Mutation walkthrough: a 77-residue minibinder against a Burkholderiales GGDEF domain

Target, a GGDEF domain-containing protein from Burkholderiales: MALCERNNDELCALFIDLDGFKAVNDTLGHAAGDQLLREVSQRIAKACRTSDICSRLGGDEFAVALIHSSLEQSRVFATRLVELISQPYFLDGHRAEVSASIGVSHFPGTATDVDTLLRKADQAMYGAKAAGKRRVRTAI
Starting binder: MSFKEKIEQAYKEMEKYLKKFKKNPKSYINALYALYYLAAYIEYLEQEGEDSEELKELKKEQKEVYKIYKKLRKEEQ

Predicted complex (target, then binder):
Amino acid sequence: MALCERNNDELCALFIDLDGFKAVNDTLGHAAGDQLLREVSQRIAKACRTSDICSRLGGDEFAVALIHSSLEQSRVFATRLVELISQPYFLDGHRAEVSASIGVSHFPGTATDVDTLLRKADQAMYGAKAAGKRRVRTAI
Amino acid sequence: MSFKEKIEQAYKEMEKYLKKFKKNPKSYINALYALYYLAAYIEYLEQEGEDSEELKELKKEQKEVYKIYKKLRKEEQ
């Protein structure tokens, strides 16, 4: 697992929460919501390197681990993910849009071990939601 | 590290954090880390094309841990 490879160089964790996913389920139904989640997963996976793993944690939440990535590189990548996720979806002929709130944490910069890295990314993601959503926040 | 070695490592991490979570299931940190490594292991199995009863049970457990994690995260603020 990438986040537990202490002997590697830099690591970043990204925690991603979709903004507006509930509205898609409420207006277009759960089948459309499930299709949206599959398409979001595909967009994230296409943006990742073959060595990276995008995991769906549950509901509308995802995580990405970036190995050998600086904090700045990971912030640029996370900003790109917000843009990619924000592109329109066509779910059985209906147009839908969501955005993303992303928290980024960096080892060894903002976190000194595995127990801190994921927690800080999760907290930063919530900070992005609280700050107005559709944005990236870096853990401190 | 080979893909096979990555799967073996992901399994070990998942088992470690699931054990910690089951010992203290009201810990936000334990739930968070159990969820993350469980999800990662499931992803590796799916990339390998796995479609087993074990994978189905892991996905069921992921849903339960996710519900607990979300509740604890709300309380944690």

GGDEF domains are best known as the enzymes that make the bacterial messenger cyclic di-GMP. The site here combines a helix running from V114 to Y126 with strands around F15 and I53 to E61, including the start of the GGDEF motif at G58. It offers nonpolar side chains (F15, I53, L57, L118), acidic ones (D115, E61, D122) and a basic one, R119. The starting binder covers it mostly with its second and third helices. All structures and rankings below are computed; nothing has been measured in a lab.

Each step changes the reference, meaning the best design so far, and a mutation is kept only if the result ranks better.

1. The first mutation is Y to Q at position 37, on helix 2 of the binder, and it ranks worse than the starting design. The tyrosine lies against the target's M1, while the glutamine finds no lasting partner. Nearby, the binder's L32 loses R119, L35 loses L57, and Y33 loses a hydrogen bond to the backbone of L118. Probably a polar side chain can't replace the tyrosine's nonpolar contact. The starting design remains the reference.

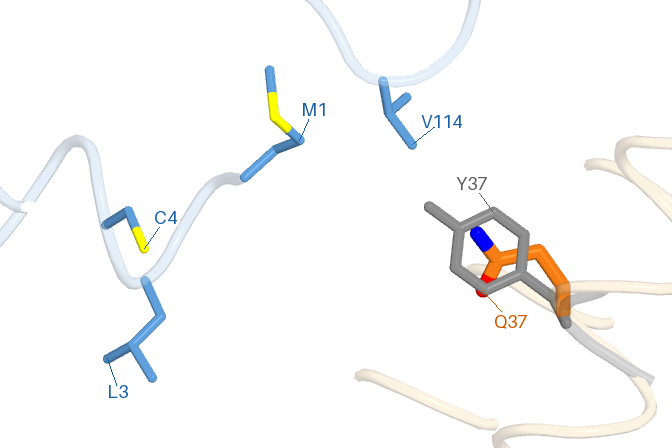
Y37Q in close-up, with the old side chain gray, the new one orange and target residues M1, L3, C4 and V114 blue. Throughout, dashed lines are the polar contacts of just the one model drawn; the text follows the consensus of the predictions, so the two can differ.

2. Next is A to H at position 39, also on helix 2, and the predicted loss is large. The reference alanine sits against the target's L57. With histidine, the model doesn't settle on a trustworthy arrangement, so there are no new contacts to interpret. One plausible reading is that the spot beside L57 is too tight for a larger, more polar side chain. The reference is unchanged.

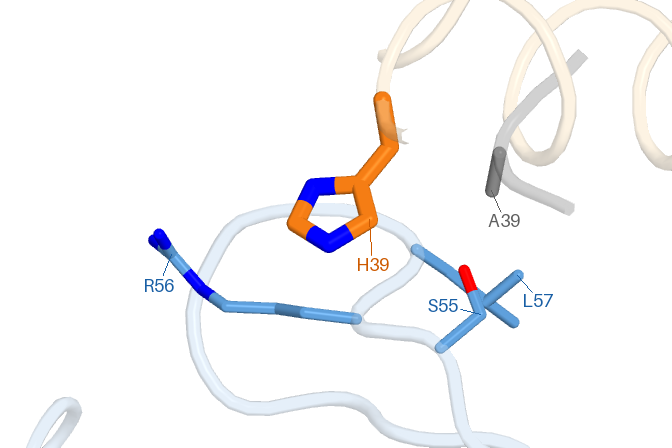
A39H in close-up, with target residues S55, R56 and L57.

3. Swapping L to F at position 32, mid-helix 2, lowers the predicted affinity. The leucine touches F15, L118 and R119 of the target; the phenylalanine keeps the first two and trades R119 for L57. The whole binder also shifts. K6 and Y36 gain hydrogen bonds to the target backbone, at T50 and I53, but Y28 loses its bond to D122 and Y33 loses one to the backbone of V114. The bulkier ring may be what forces the shift. The starting design still stands.

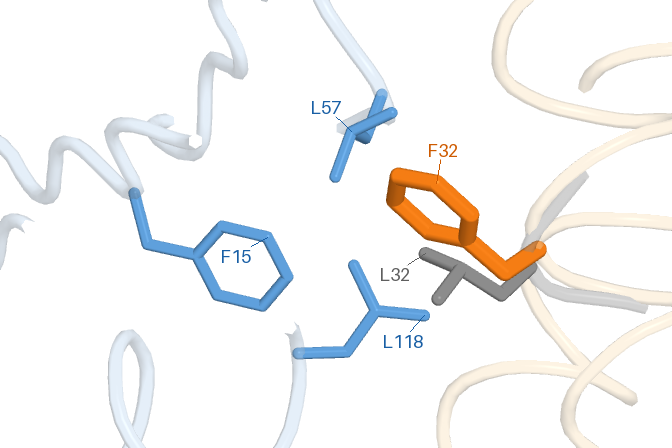
L32F in close-up, the old binder laid onto the new pose, with target residues F15, L57 and L118.

4. Y to K at position 44, toward the end of helix 2, ranks worse. In the reference this tyrosine rests on I53 of the target. The lysine makes no steady contact, and Y33 again loses its hydrogen bond to the backbone of L118. A charged side chain has little to gain from a nonpolar isoleucine, which fits the result. The reference doesn't move.

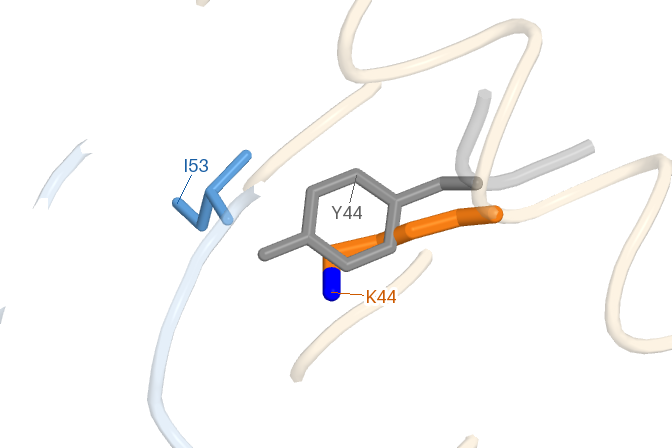
Y44K in close-up, with target residue I53.

5. On helix 3, Y to A at position 66 brings a large predicted loss. The tyrosine covers L57, G58, G59 and E61 of the target and hydrogen-bonds to the backbone of G58. The alanine version gives no reliable pose, so its contacts can't be read. Losing a large aromatic side chain from the middle of this patch is the likely cause. The starting design is retained.

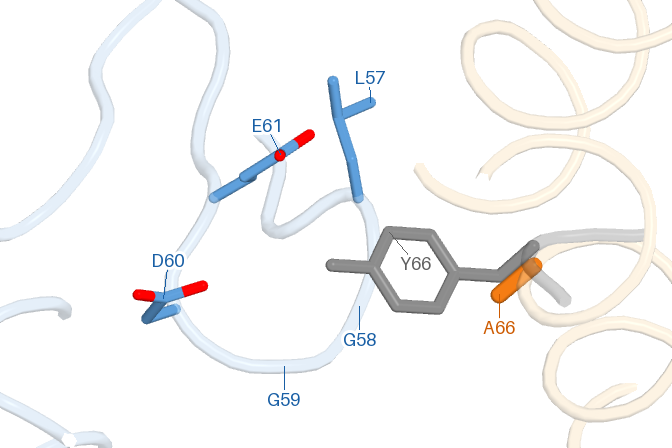
Y66A in close-up, with target residues L57, G58, G59, D60 and E61.

6. E to A at position 43 on helix 2 ranks better, and the mutant becomes the reference. The glutamate only grazes C54 and S55 of the target, whereas the alanine settles against S55. The glutamate has no charged partner here, so a small neutral residue may simply suit the spot better.

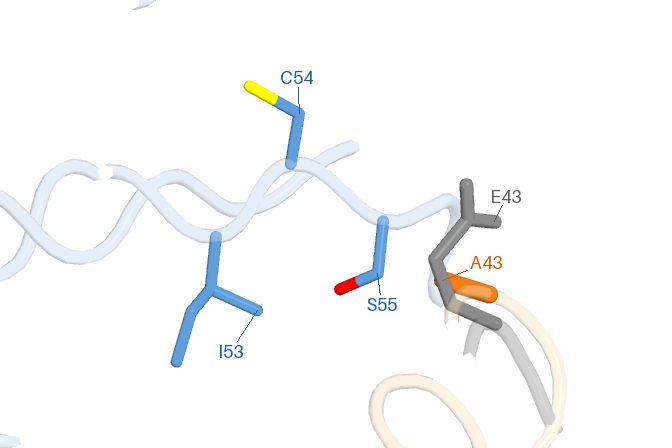
E43A in close-up, with target residues I53, C54 and S55.

7. With A43 in place, I to L at position 29 on helix 2 gives another predicted gain and is carried forward. Both side chains lie on the target's R119, so the direct contact barely changes. Elsewhere, Y17 now reaches D115 and Y37 touches L118, but Y33 gives up hydrogen bonds to the backbone of V114, T116 and L118. The contacts pull in both directions and don't settle why leucine ranks higher.

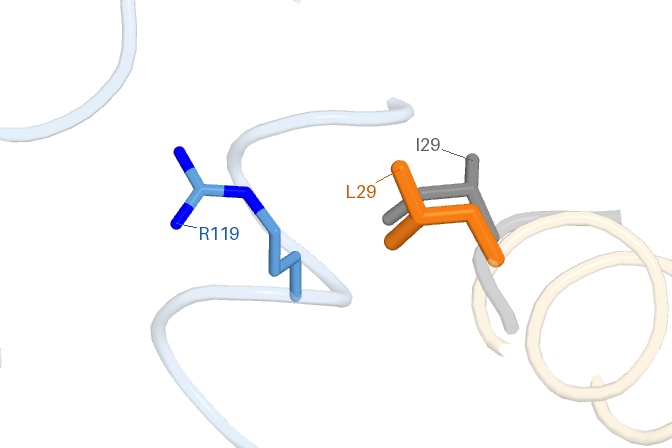
I29L in close-up, with target residue R119.

8. Position 37 comes up again, this time as Y to G, and the design ranks far worse. In the current reference this tyrosine lies on L118 of the target. Glycine has no side chain to put there. Y17 also loses its contact and hydrogen bond with D115, and Y36 comes away from F15. Glycine tends to loosen helices too, which may add to the damage. The reference keeps its tyrosine.

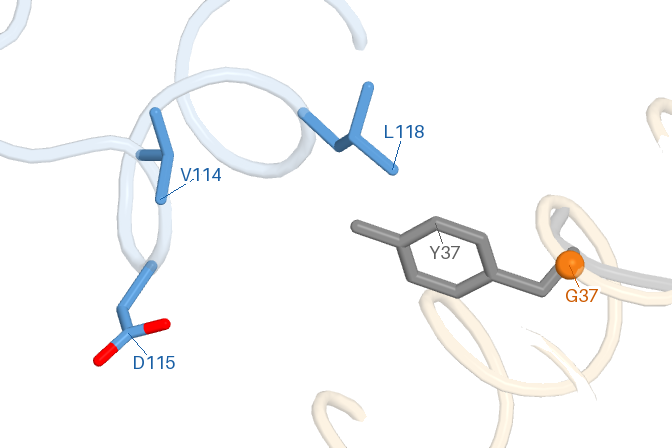
Y37G in close-up, with target residues V114, D115 and L118.

9. E to I at position 13, on helix 1, leaves the predicted affinity about where it was. The glutamate makes only passing contact with the target's A2, and the isoleucine makes none that lasts. With so little interaction at stake, a flat result is unsurprising. The mutation isn't carried forward.

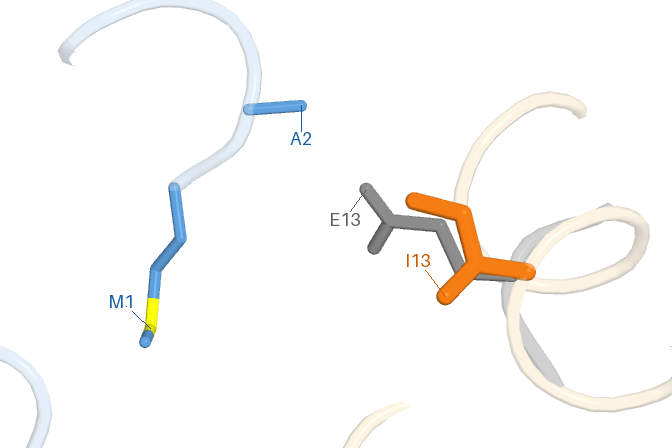
E13I in close-up, with target residues M1 and A2.

10. L to V at position 35 on helix 2 also ranks about level with the reference. The leucine packs against L57 of the target, and the shorter valine only brushes it. Meanwhile the neighboring Y36 picks up a contact with L57, which may make up the difference. The leucine stays.

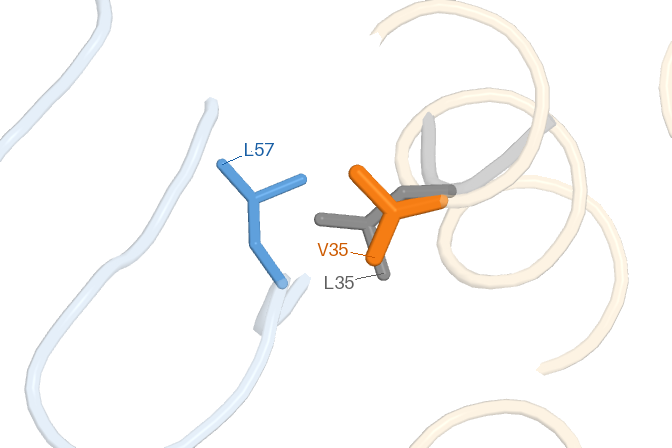
L35V in close-up, with target residue L57.

11. Back on helix 3, Y to F at position 66 makes no real difference to the ranking. The phenylalanine still covers L57, G58, G59 and E61 of the target. What goes is the tyrosine's pair of hydrogen bonds, one to the backbone of G58 and one to E61. Since the mutant holds level, the aromatic ring seems to matter more here than the hydroxyl. The reference keeps the tyrosine.

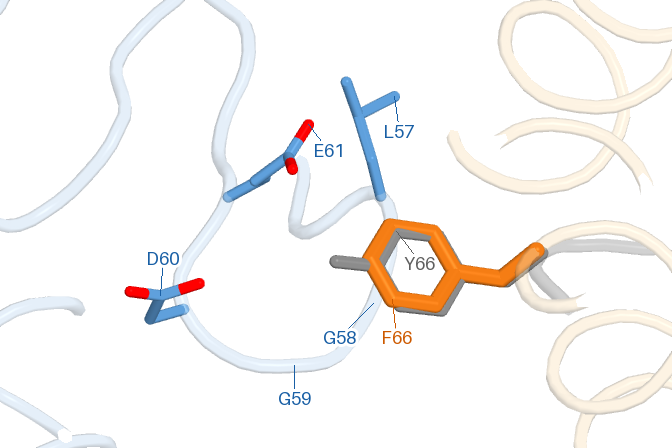
Y66F in close-up, with target residues L57, G58, G59, D60 and E61.

12. Y to R at position 28 on helix 2 ranks far worse. The tyrosine hydrogen-bonds to D122 of the target, and the arginine forms a salt bridge with that same aspartate, which looks fine on paper. The only listed loss is L32's contact with R119. That doesn't account for so large a drop, so the cause stays open. The reference is as before.

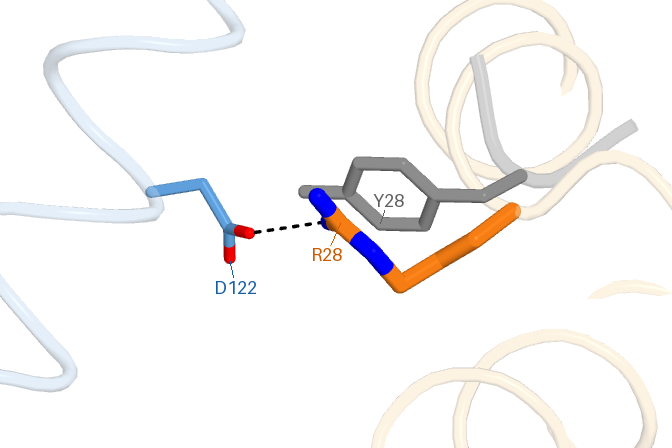
Y28R in close-up, with target residue D122.

13. A second change at position 13, E to R, again ranks about the same. The arginine lies against the target's A2, more firmly than the glutamate does. Alanine offers a charged side chain nothing to pair with, so the extra contact may be worth little. The glutamate remains.

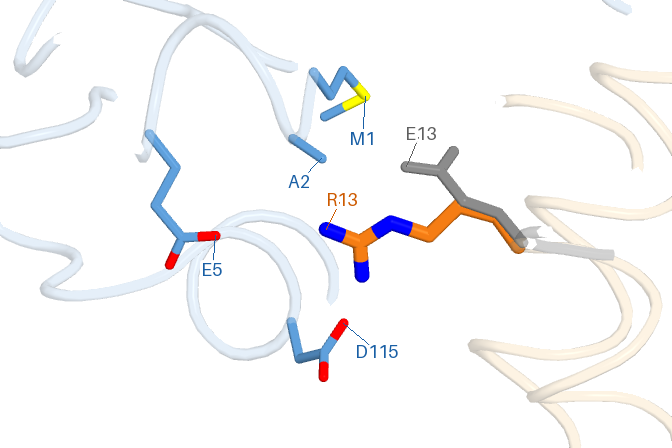
E13R in close-up, with target residues M1, A2, E5 and D115.

14. At position 32, L to V causes a large predicted loss. The reference leucine touches F15 and R119 of the target; the valine holds F15, gains L118 and loses R119. Y33 gains a hydrogen bond to the backbone of T116, but Y17 loses D115, Y37 loses L118 and Y66 loses its bond to E61. The shorter side chain may fill this spot poorly. The leucine is kept.

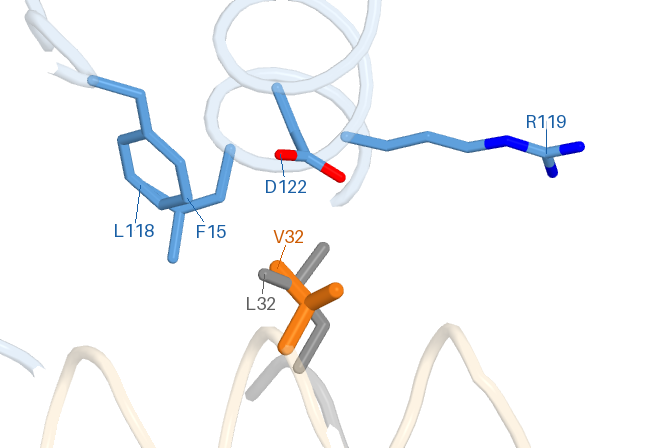
L32V in close-up, with target residues F15, L118, R119 and D122.

15. A to V at position 40 on helix 2 ranks better and becomes part of the reference. The alanine scarcely meets I53 and S55 of the target, while the valine packs against I53. A larger nonpolar side chain facing a nonpolar residue is a sensible explanation.

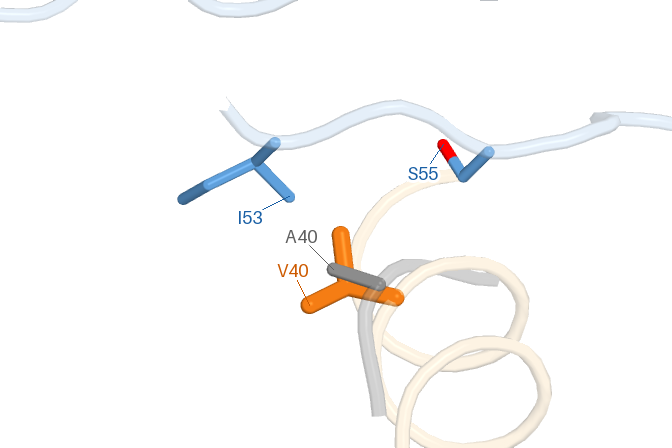
A40V in close-up, with target residues I53 and S55.

16. The last step is L to E at position 32, and its predicted affinity is far lower. The leucine contacts F15, R119 and D122 of the target. The glutamate shifts to L118 and hydrogen-bonds to the backbone of R119, but sits near the like-charged D122. Y17 loses D115, L29 loses R119 and Y36 loses F15. Repulsion from D122 and the loss of a nonpolar side chain both fit the drop. The reference stands.

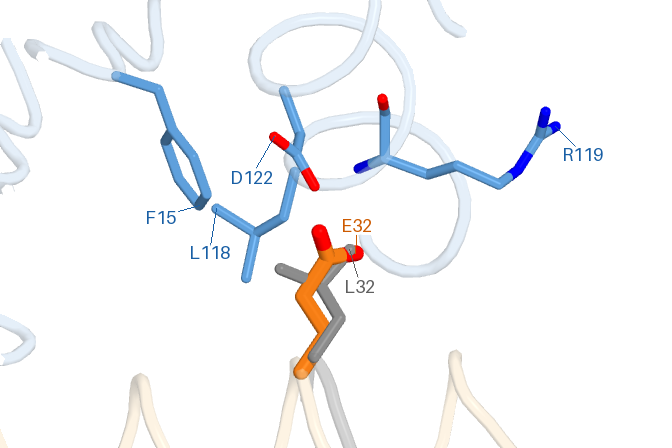
L32E in close-up, with target residues F15, L118, R119 and D122.

The best design is therefore the one from step 15, which carries I29L, A40V and E43A and ranks far better than the start. Its interface is predicted with confidence, though whether it binds is unknown.

Final binder: MSFKEKIEQAYKEMEKYLKKFKKNPKSYLNALYALYYLAVYIAYLEQEGEDSEELKELKKEQKEVYKIYKKLRKEEQ

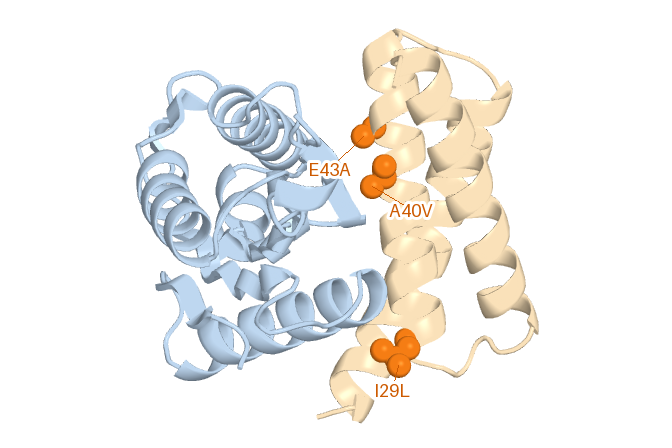
The whole final complex, with the target pale blue, the binder pale orange and the side chains that differ from the start as orange spheres.

What does this target want from a binder? The predictions favor a mostly nonpolar and aromatic helix 2 laid across F15, I53, L57 and L118. Position 32 is the strictest: leucine outranks phenylalanine, valine and glutamate. Position 37 wants its tyrosine, since glutamine and glycine both rank lower. Position 39 favors small alanine over histidine, and position 35 accepts leucine or valine. Leucine at 29, valine at 40 and alanine at 43 each improve the ranking, though the reason at 29 is unclear. Tyrosine beats lysine at 44, but its contact with I53 is no longer listed in the final interface.

On helix 3, position 66 needs an aromatic ring over L57 and the glycines; tyrosine and phenylalanine rank alike, and alanine fails badly. Near the acidic D122 and E61, the final design uses Y28, Y69 and R73. A positive charge is not automatically better there, as arginine at 28 shows, and a negative one at 32 looks harmful. Y33, Y36, Q62, Y69 and R73 make contacts in the final model but were never varied, so their importance is only inferred. Position 13 matters little: glutamate, isoleucine and arginine all rank about the same.